The surface this nanobody covers is a loop running between helices and strands on a CBS domain protein from Bacteriovoracales, along with patches on either side. The target chain shown may be just one domain of that protein.

Target: MNALLDLLEHTIEEMGFSAPKYVLVDDSLEKAIKLMQEHKIGSALVIDDKVHLKGILTERDVLMKVAAREISLQDKVSQFMTKNPMTVKTNESVFIALAIMSREGFRHLPIVNFDGKPVGIISMKDVMGYFANHLHERI

Starting nanobody: QVQLVESGGGLVQPRGSLRLSCAASGFPIEEYSVSWYRQAPGKEREMVSTISPDGDYTNYSDSVKGRFTISRDNAKNTVYLHMNSLKPEDTAVYYCNAGGFGGIPWGQGTQVTVSS

Folding the sequences together gives this model.
């Protein structure tokens, strides 16, 4: 029990994070989906030409908004993305990331630096994997 | 096999310099943040420095800030810790770890010894 509480107080940089994969707001939905397939990732960030975060396209977005729908894969990704997602910074706790994802119903959370540039992404799966590995090592 | 291998440690005089290497095999290190840790005898392992996947974000513990520089060469699948102005307090085994990638065991580390 104390081990889990200690892990929740770790920062996002202590847990570690993966490189963000992104497309531009005017890129096609197809380009975003292929990026996710190529890198075997559950989400793609959507940015403007000044590297401002505009949205995130997730597997859930694809399932709920694209699959079995009459749409064109050539339509802009911005039409299907989750707009203006919440973010965290690298020095914030794992607890804060979990709280945001739980409260808002998000499974993915972009990480930004102090300049607002996306530097990574975490998912609920990443956090749970971190806990599982860390608790296994302590046993 | 997925692993990280630390190297570059040794015996050095105070105010000397060393460059540690963290070489990844079995996975592309460019996809992950990387952190250096150190563990002195009788102490817990502590984070020393972190670098983001693209290298644009770095952070350092207060004890090494201004003396150590983390960098990465993704083409060589390697992360470095450049240690300058070394002090006896920096004596420890140094380890690296890739964040966001579950299941990498801690390596054996590389010993840095700064003579007193």
């Amino acid at each position: 029990m104390n081990a889990l509480l200690d892990l929740l107080e770790h920062t996002i940089e202590e847990m570690g994070f993966s490189a963000p994969k992104y497309v531009l707001v005017d890129d096609s939905l197809e380009k975003a989906i292929k990026l996710m397939q190529e890198h075997k990732i559950g989400s793609a960030l959507v940015i403007d030409d000044k590297v401002h975060l505009k949205g995130i396209l997730t597997e859930r977005d694809v399932l709920m908004k694209v699959a079995a729908r009459e749409i064109s894969l050539q339509d802009k990704v911005s039409q299907f993305m989750t707009k203006n997602p919440m973010t965290v910074k690298t020095n914030e706790s794992v607890f804060i990331a979990l709280a945001i994802m739980s409260r808002e119903g998000f499974r993915h959370l972009p990480i930004v630096n102090f300049d607002g540039k996306p530097v990574g992404i975490i998912s609920m799966k990443d956090v749970m994997g971190y806990f599982a590995n860390h608790l296994h090592e302590r046993i | 096999q997925v692993q990280l291998v630390e190297s570059g440690g040794g015996l050095v005089q105070p105010r000397g310099s060393l460059r540690l290497s963290c070489a990844a095999s079995g996975f592309p290190i460019e996809e992950y943040s990387v952190s250096w840790y150190r563990q002195a005898p009788g102490k817990e392992r502590e984070m020393v420095s972190t670098i983001s996947p693209d290298g644009d974000y770095t952070n350092y513990s207060d004890s090494v800030k201004g003396r150590f520089t983390i960098s990465r060469d993704n083409a060589k699948n390697t992360v470095y810790l450049h240690m300058n102005s070394l002090k006896p307090e920096d004596t420890a085994v140094y380890y690296c770890n890739a964040g966001g990638f579950g299941g990498i065991p801690w390596g054996q580390g590389t010993q840095v010894t700064v003579s007193s």

Numbering is sequential along each chain, without an antibody scheme. All structures and binding effects here are computed rather than measured, and may be mistaken.

At the start, the binder's CDR1 lies along target Phe17 and Ala19, while CDR2 reaches target Glu13, Thr90 and Lys117. Each round makes swaps in the template, the best design so far, and is compared with it.

## Round 1

What happens with P28D in CDR1 and I104K in CDR3? Predicted affinity increases, and this becomes the template. Both swaps put a charge in place of a nonpolar side chain, but neither position holds a steady contact with the target before or after. The contacts leave the gain unexplained.

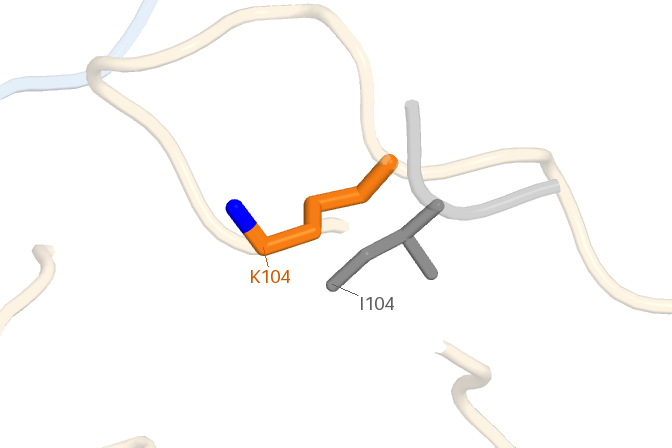
I104K, with no target residue near enough to draw; close-ups show old side chains in gray, new ones in orange and target residues in blue. Throughout, dashed lines are the polar contacts of just the one model drawn; only those that persist from model to model count as bonds in the text.

## Round 2

How does the binder respond to Y32A in CDR1 and D54L in CDR2? It ranks far higher, and both swaps carry forward. Binder Asp54 has no stable partner in the template, whereas leucine rests against target Pro20, plausibly a good nonpolar match. Binder Pro53 also picks up target Ser18, though binder Phe101 leaves target Lys125. Position 32 only grazes the target either way, so leucine is the likelier contributor, although the swaps are not separated.

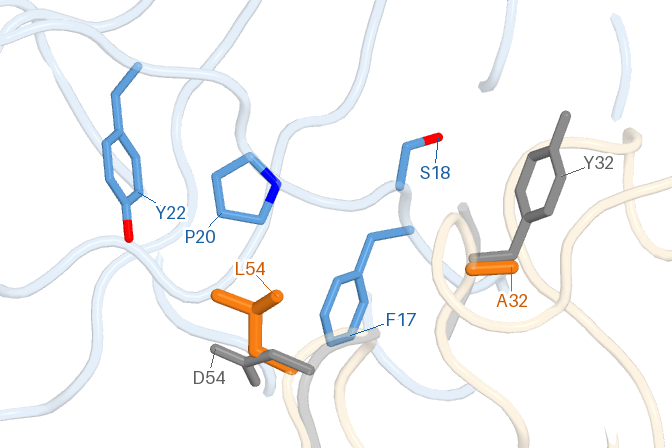
Y32A and D54L beside target Phe17, Ser18, Pro20 and Tyr22.

## Round 3

What comes of D56Y in CDR2 with G102A in CDR3? Predicted affinity decreases sharply, so the template stays. The tyrosine lies against target Lys117 and Val119 and hydrogen-bonds to the backbone of Pro118, where aspartate made only slight contact. Binder position 102, however, trades a backbone hydrogen bond to target Asn133 for contact with Gly129, and binder Pro53 loses target Ser18. Added contacts need not make a better design.

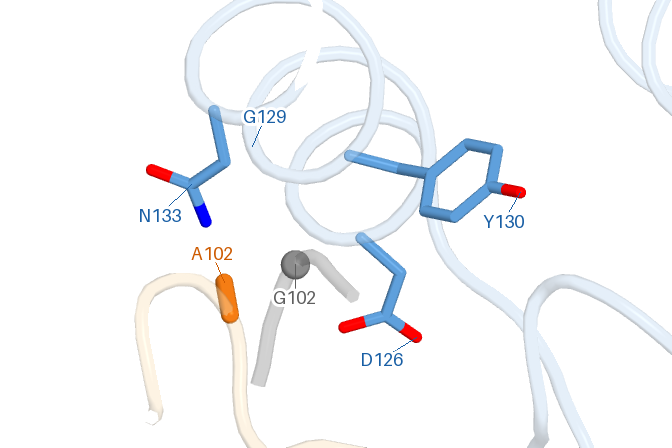
G102A with target Asp126, Gly129, Tyr130 and Asn133.

## Round 4

Where do E31W and A32N, both in CDR1, leave the design? It ranks far lower and is dropped. Tryptophan keeps the backbone hydrogen bond to target Ala19 and leans on Ala19, Lys21 and His39, but it cannot form glutamate's salt bridge with Lys21. Losing that charge pair may be the cost, since the binder's Asn32, like the alanine before it, scarcely meets the target.

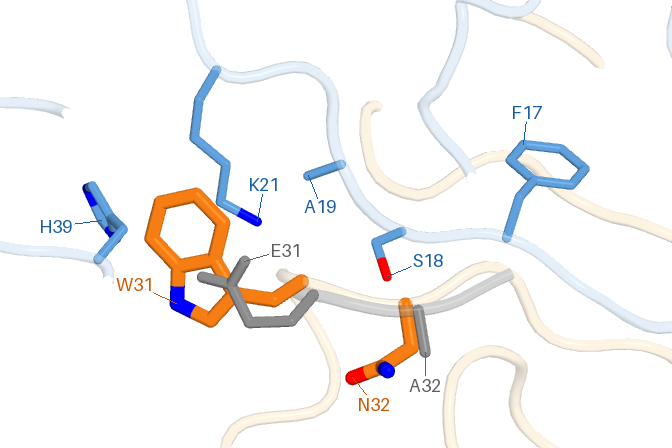
E31W and A32N near target Phe17, Ser18, Ala19, Lys21 and His39.

## Round 5

What if A32Y restores the CDR1 tyrosine while G102S changes CDR3? The design ranks higher and takes over as the template. Both new residues only brush the target, and position 102 gives up its backbone bond to target Asn133. The gains appear elsewhere: binder Gly100 forms backbone hydrogen bonds with target Met15 and Asn133, and binder Thr50 bonds to target Glu13. These may outweigh the losses, which include binder Tyr37's bond to the backbone of target Glu14.

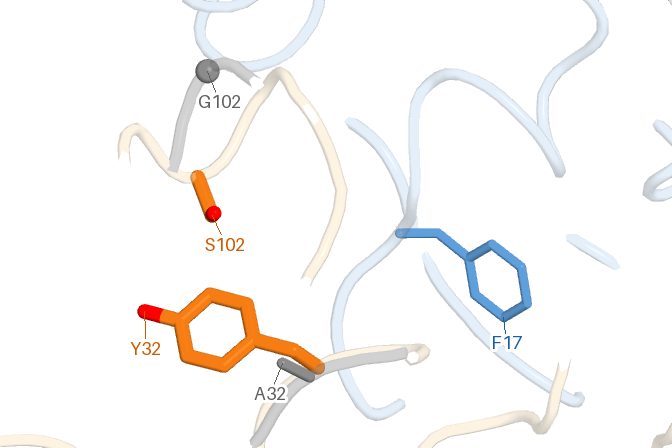
G102S and A32Y with target Phe17, the old binder overlaid on the new pose.

## Round 6

How do S35P in CDR1 and T50S in CDR2 fare? Predicted affinity decreases, and neither is kept. Serine retains threonine's hydroxyl but lacks its methyl, and it loses both the hydrogen bond and the close fit with target Glu13. The proline only skims target Glu13 and Glu14. Binder Tyr37 regains its bond, but binder Gly100 and Phe101 lose their backbone pairing with target Met15, suggesting that the disturbance spreads to CDR3.

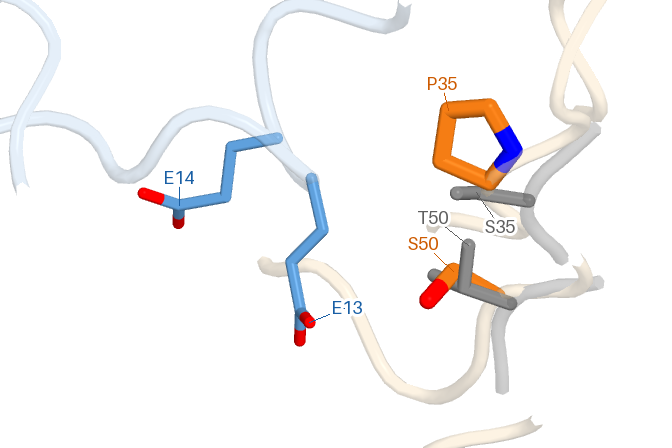
T50S and S35P next to target Glu13 and Glu14.

## Round 7

What follows from L54D in CDR2 and K104L in CDR3? A large decrease in predicted affinity leaves the template in place. Aspartate abandons leucine's contact with target Pro20, while position 104 still has no steady partner. The bonds from binder Thr50 to target Glu13 and binder Gly100 to target Met15 also disappear. This mirrors round 2 and supports a nonpolar residue at 54, though position 104 could share the blame.

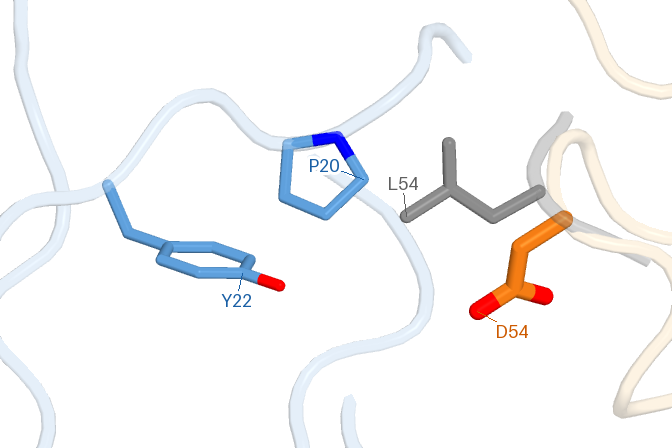
L54D beside target Pro20 and Tyr22.

## Round 8

What is the effect of Y57V in CDR2 with F101K in CDR3? The pair ranks far lower and is discarded. Binder Phe101 sits against target Met15, Gly16, Phe17, Asp126 and Tyr130, with backbone bonds to Met15 and Asn133. Lysine holds none of these, perhaps because a flexible, charged chain suits that partly nonpolar patch poorly. Valine still reaches target Val119 but lacks the hydroxyl to keep tyrosine's bonds to Glu13 and Thr90.

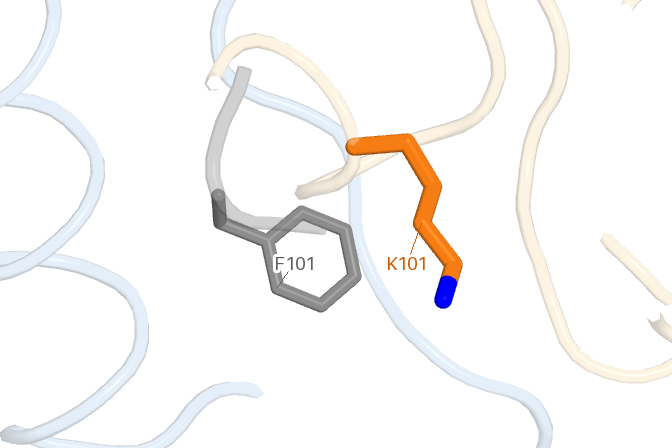
F101K, with the old binder overlaid on the new pose and no target residue near enough to draw.

## Round 9

How does the interface take T50E in CDR2 and G99D in CDR3? The variant ranks far lower and is set aside. It has no reliably predicted pose, so its contacts cannot be read. Judging from the template, glutamate would face the like charge of target Glu13, and aspartate might crowd target Met15 and Gly16.

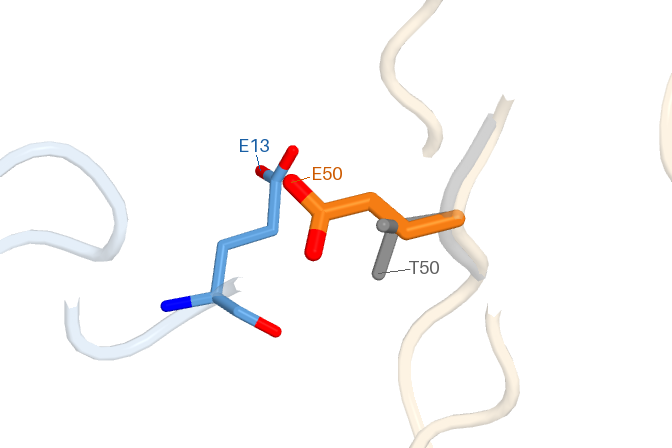
T50E near target Glu13, with the variant overlaid on the earlier design's pose.

## Round 10

What do Y32H in CDR1 and G103S in CDR3 bring? Predicted affinity decreases, and the template stands. Histidine grazes target Phe17 just as tyrosine does. Binder Ser103 settles against target Asn133, and binder Ser102 gains a backbone bond to it. However, binder Gly100 loses its bonds to target Met15 and Asn133, and binder Thr50 its bond to target Glu13, apparently an unfavorable exchange.

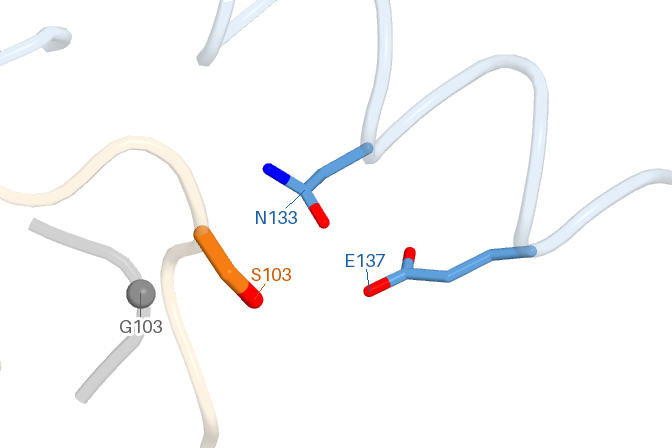
G103S with target Asn133 and Glu137.

## Round 11

What happens when L54D in CDR2 accompanies F101P in CDR3? Predicted affinity decreases steeply, and both swaps are rejected. Aspartate again loses target Pro20. Proline has neither an aromatic ring nor a backbone NH to donate, and it makes only glancing contact with target Ser18, Lys125, Asp126 and Gly129. The backbone bonds of binder positions 100 and 101 to target Met15 and Asn133 vanish. Either swap could account for the drop.

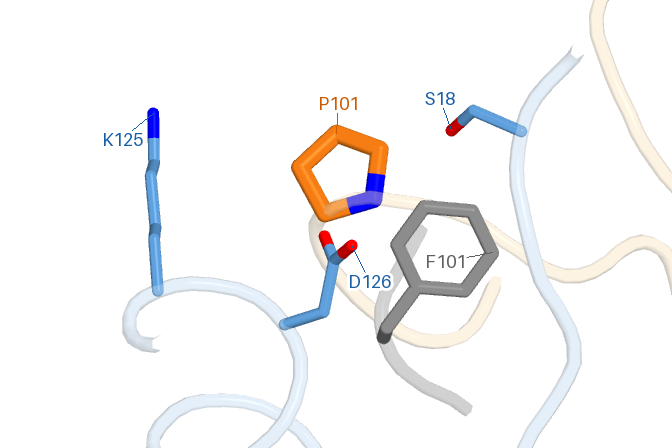
F101P with target Ser18, Lys125 and Asp126, the old binder overlaid on the new pose.

## Round 12

How do T50V in CDR2 and G99N in CDR3 compare with the template? They rank far lower and go no further. Valine resembles threonine in shape and still touches target Glu13, but cannot hydrogen-bond to it. Asparagine brushes target Glu14 through Phe17 without a firm hold, and neighboring binder Gly100 loses its bond to target Asn133. The missing hydroxyl and the added bulk may both matter.

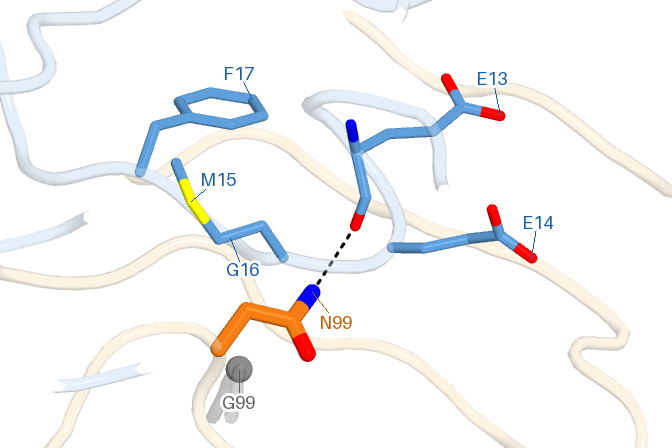
G99N alongside target Glu13, Glu14, Met15, Gly16 and Phe17.

## Round 13

What results from S52R and Y57F, both in CDR2? Predicted affinity decreases greatly, so the template is unchanged. Arginine forms a salt bridge with target Glu13 and a hydrogen bond to Thr90, the partners that binder position 57 stops bonding to once its hydroxyl is gone. The pose shifts, pulling binder Ser33 out of its fit against target Phe17 and binder Met47 away from target Glu13. The long arginine may reach its partners at the expense of the surrounding fit.

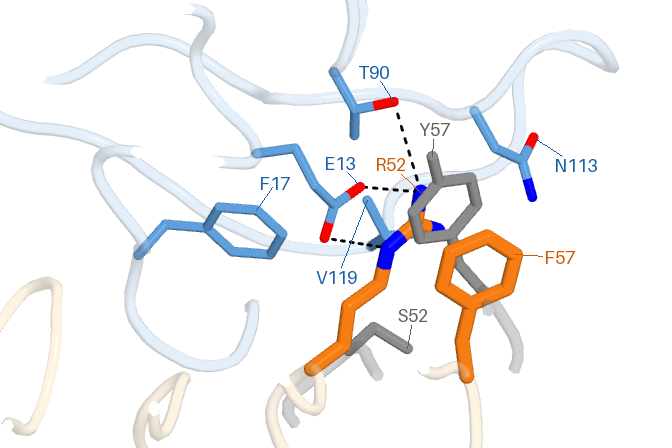
S52R and Y57F among target Glu13, Phe17, Thr90, Asn113 and Val119.

## Round 14

Where do P53M in CDR2 and F101T in CDR3 lead? The design ranks far lower and is not retained. Its placement on the target is too uncertain to interpret. In the template, binder Pro53 lies against target Phe17, Ser18 and Ala19, and threonine would probably cover little of the patch under binder Phe101.

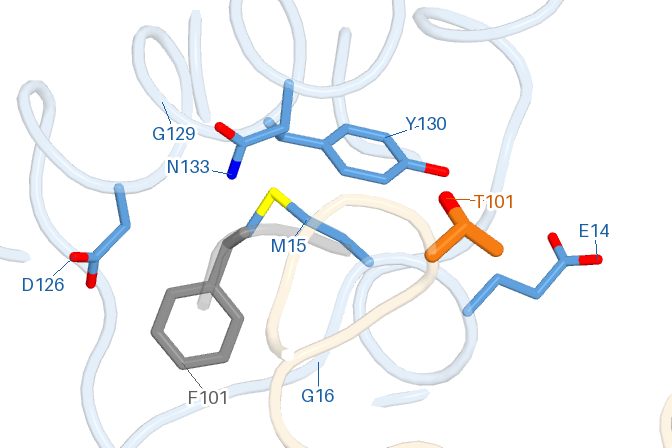
F101T with target Glu14, Met15, Gly16, Asp126, Gly129, Tyr130 and Asn133, the variant overlaid on the earlier design's pose.

## Round 15

What do T50F and N59I do in CDR2? They bring a large decrease in predicted affinity and are not adopted. Both side chains touch target Glu13, but neither can supply the hydrogen bond its predecessor makes. The phenylalanine also reaches target Phe17, while binder Ser33 and Ser52 lose their fit against it, suggesting that the new ring displaces them.

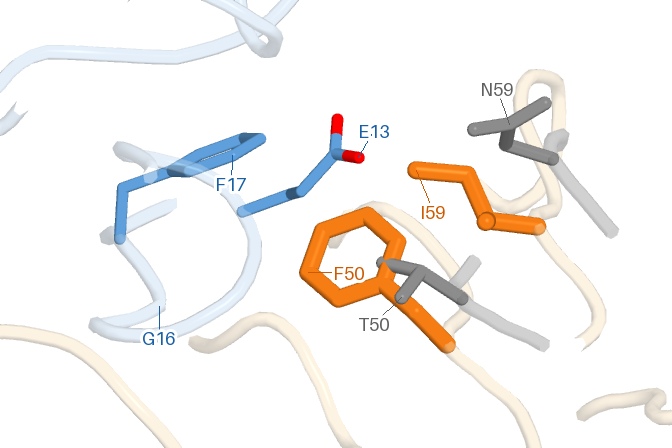
T50F and N59I near target Glu13, Gly16 and Phe17.

## What the predictions favor

The best design is the template from round 5, carrying P28D, D54L, G102S and I104K. It ranks far higher than the start, and its interface is predicted with confidence.

Final nanobody: QVQLVESGGGLVQPRGSLRLSCAASGFDIEEYSVSWYRQAPGKEREMVSTISPLGDYTNYSDSVKGRFTISRDNAKNTVYLHMNSLKPEDTAVYYCNAGGFSGKPWGQGTQVTVSS

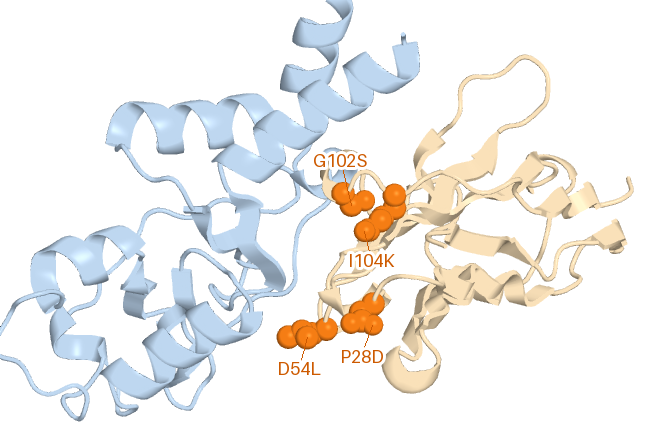
The final complex, with the target in pale blue, the binder in pale orange and side chains that differ from the start as orange spheres.

Because swaps come in pairs, each single-position preference is an inference. Around target Glu13, the predictions favor neutral hydrogen-bond donors: binder Thr50, Asn59 and Tyr57, whose hydroxyl also reaches target Thr90. Along the target loop, they favor compact binder Ser33, Ser52 and Pro53 against Phe17, a nonpolar Leu54 on Pro20, and an acidic Glu31 opposite Lys21. In CDR3, they favor aromatic Phe101 against target Met15, Phe17 and Tyr130, with glycines at 99 and 100 probably letting the backbone bond to target Met15 and Asn133.

Designs rank lower when they strip the donors around target Glu13, put an acid at binder position 50 or 54, replace binder Phe101, or add bulk at binder positions 52 or 99. In these predictions, new contacts seldom repay the loss of the existing fit.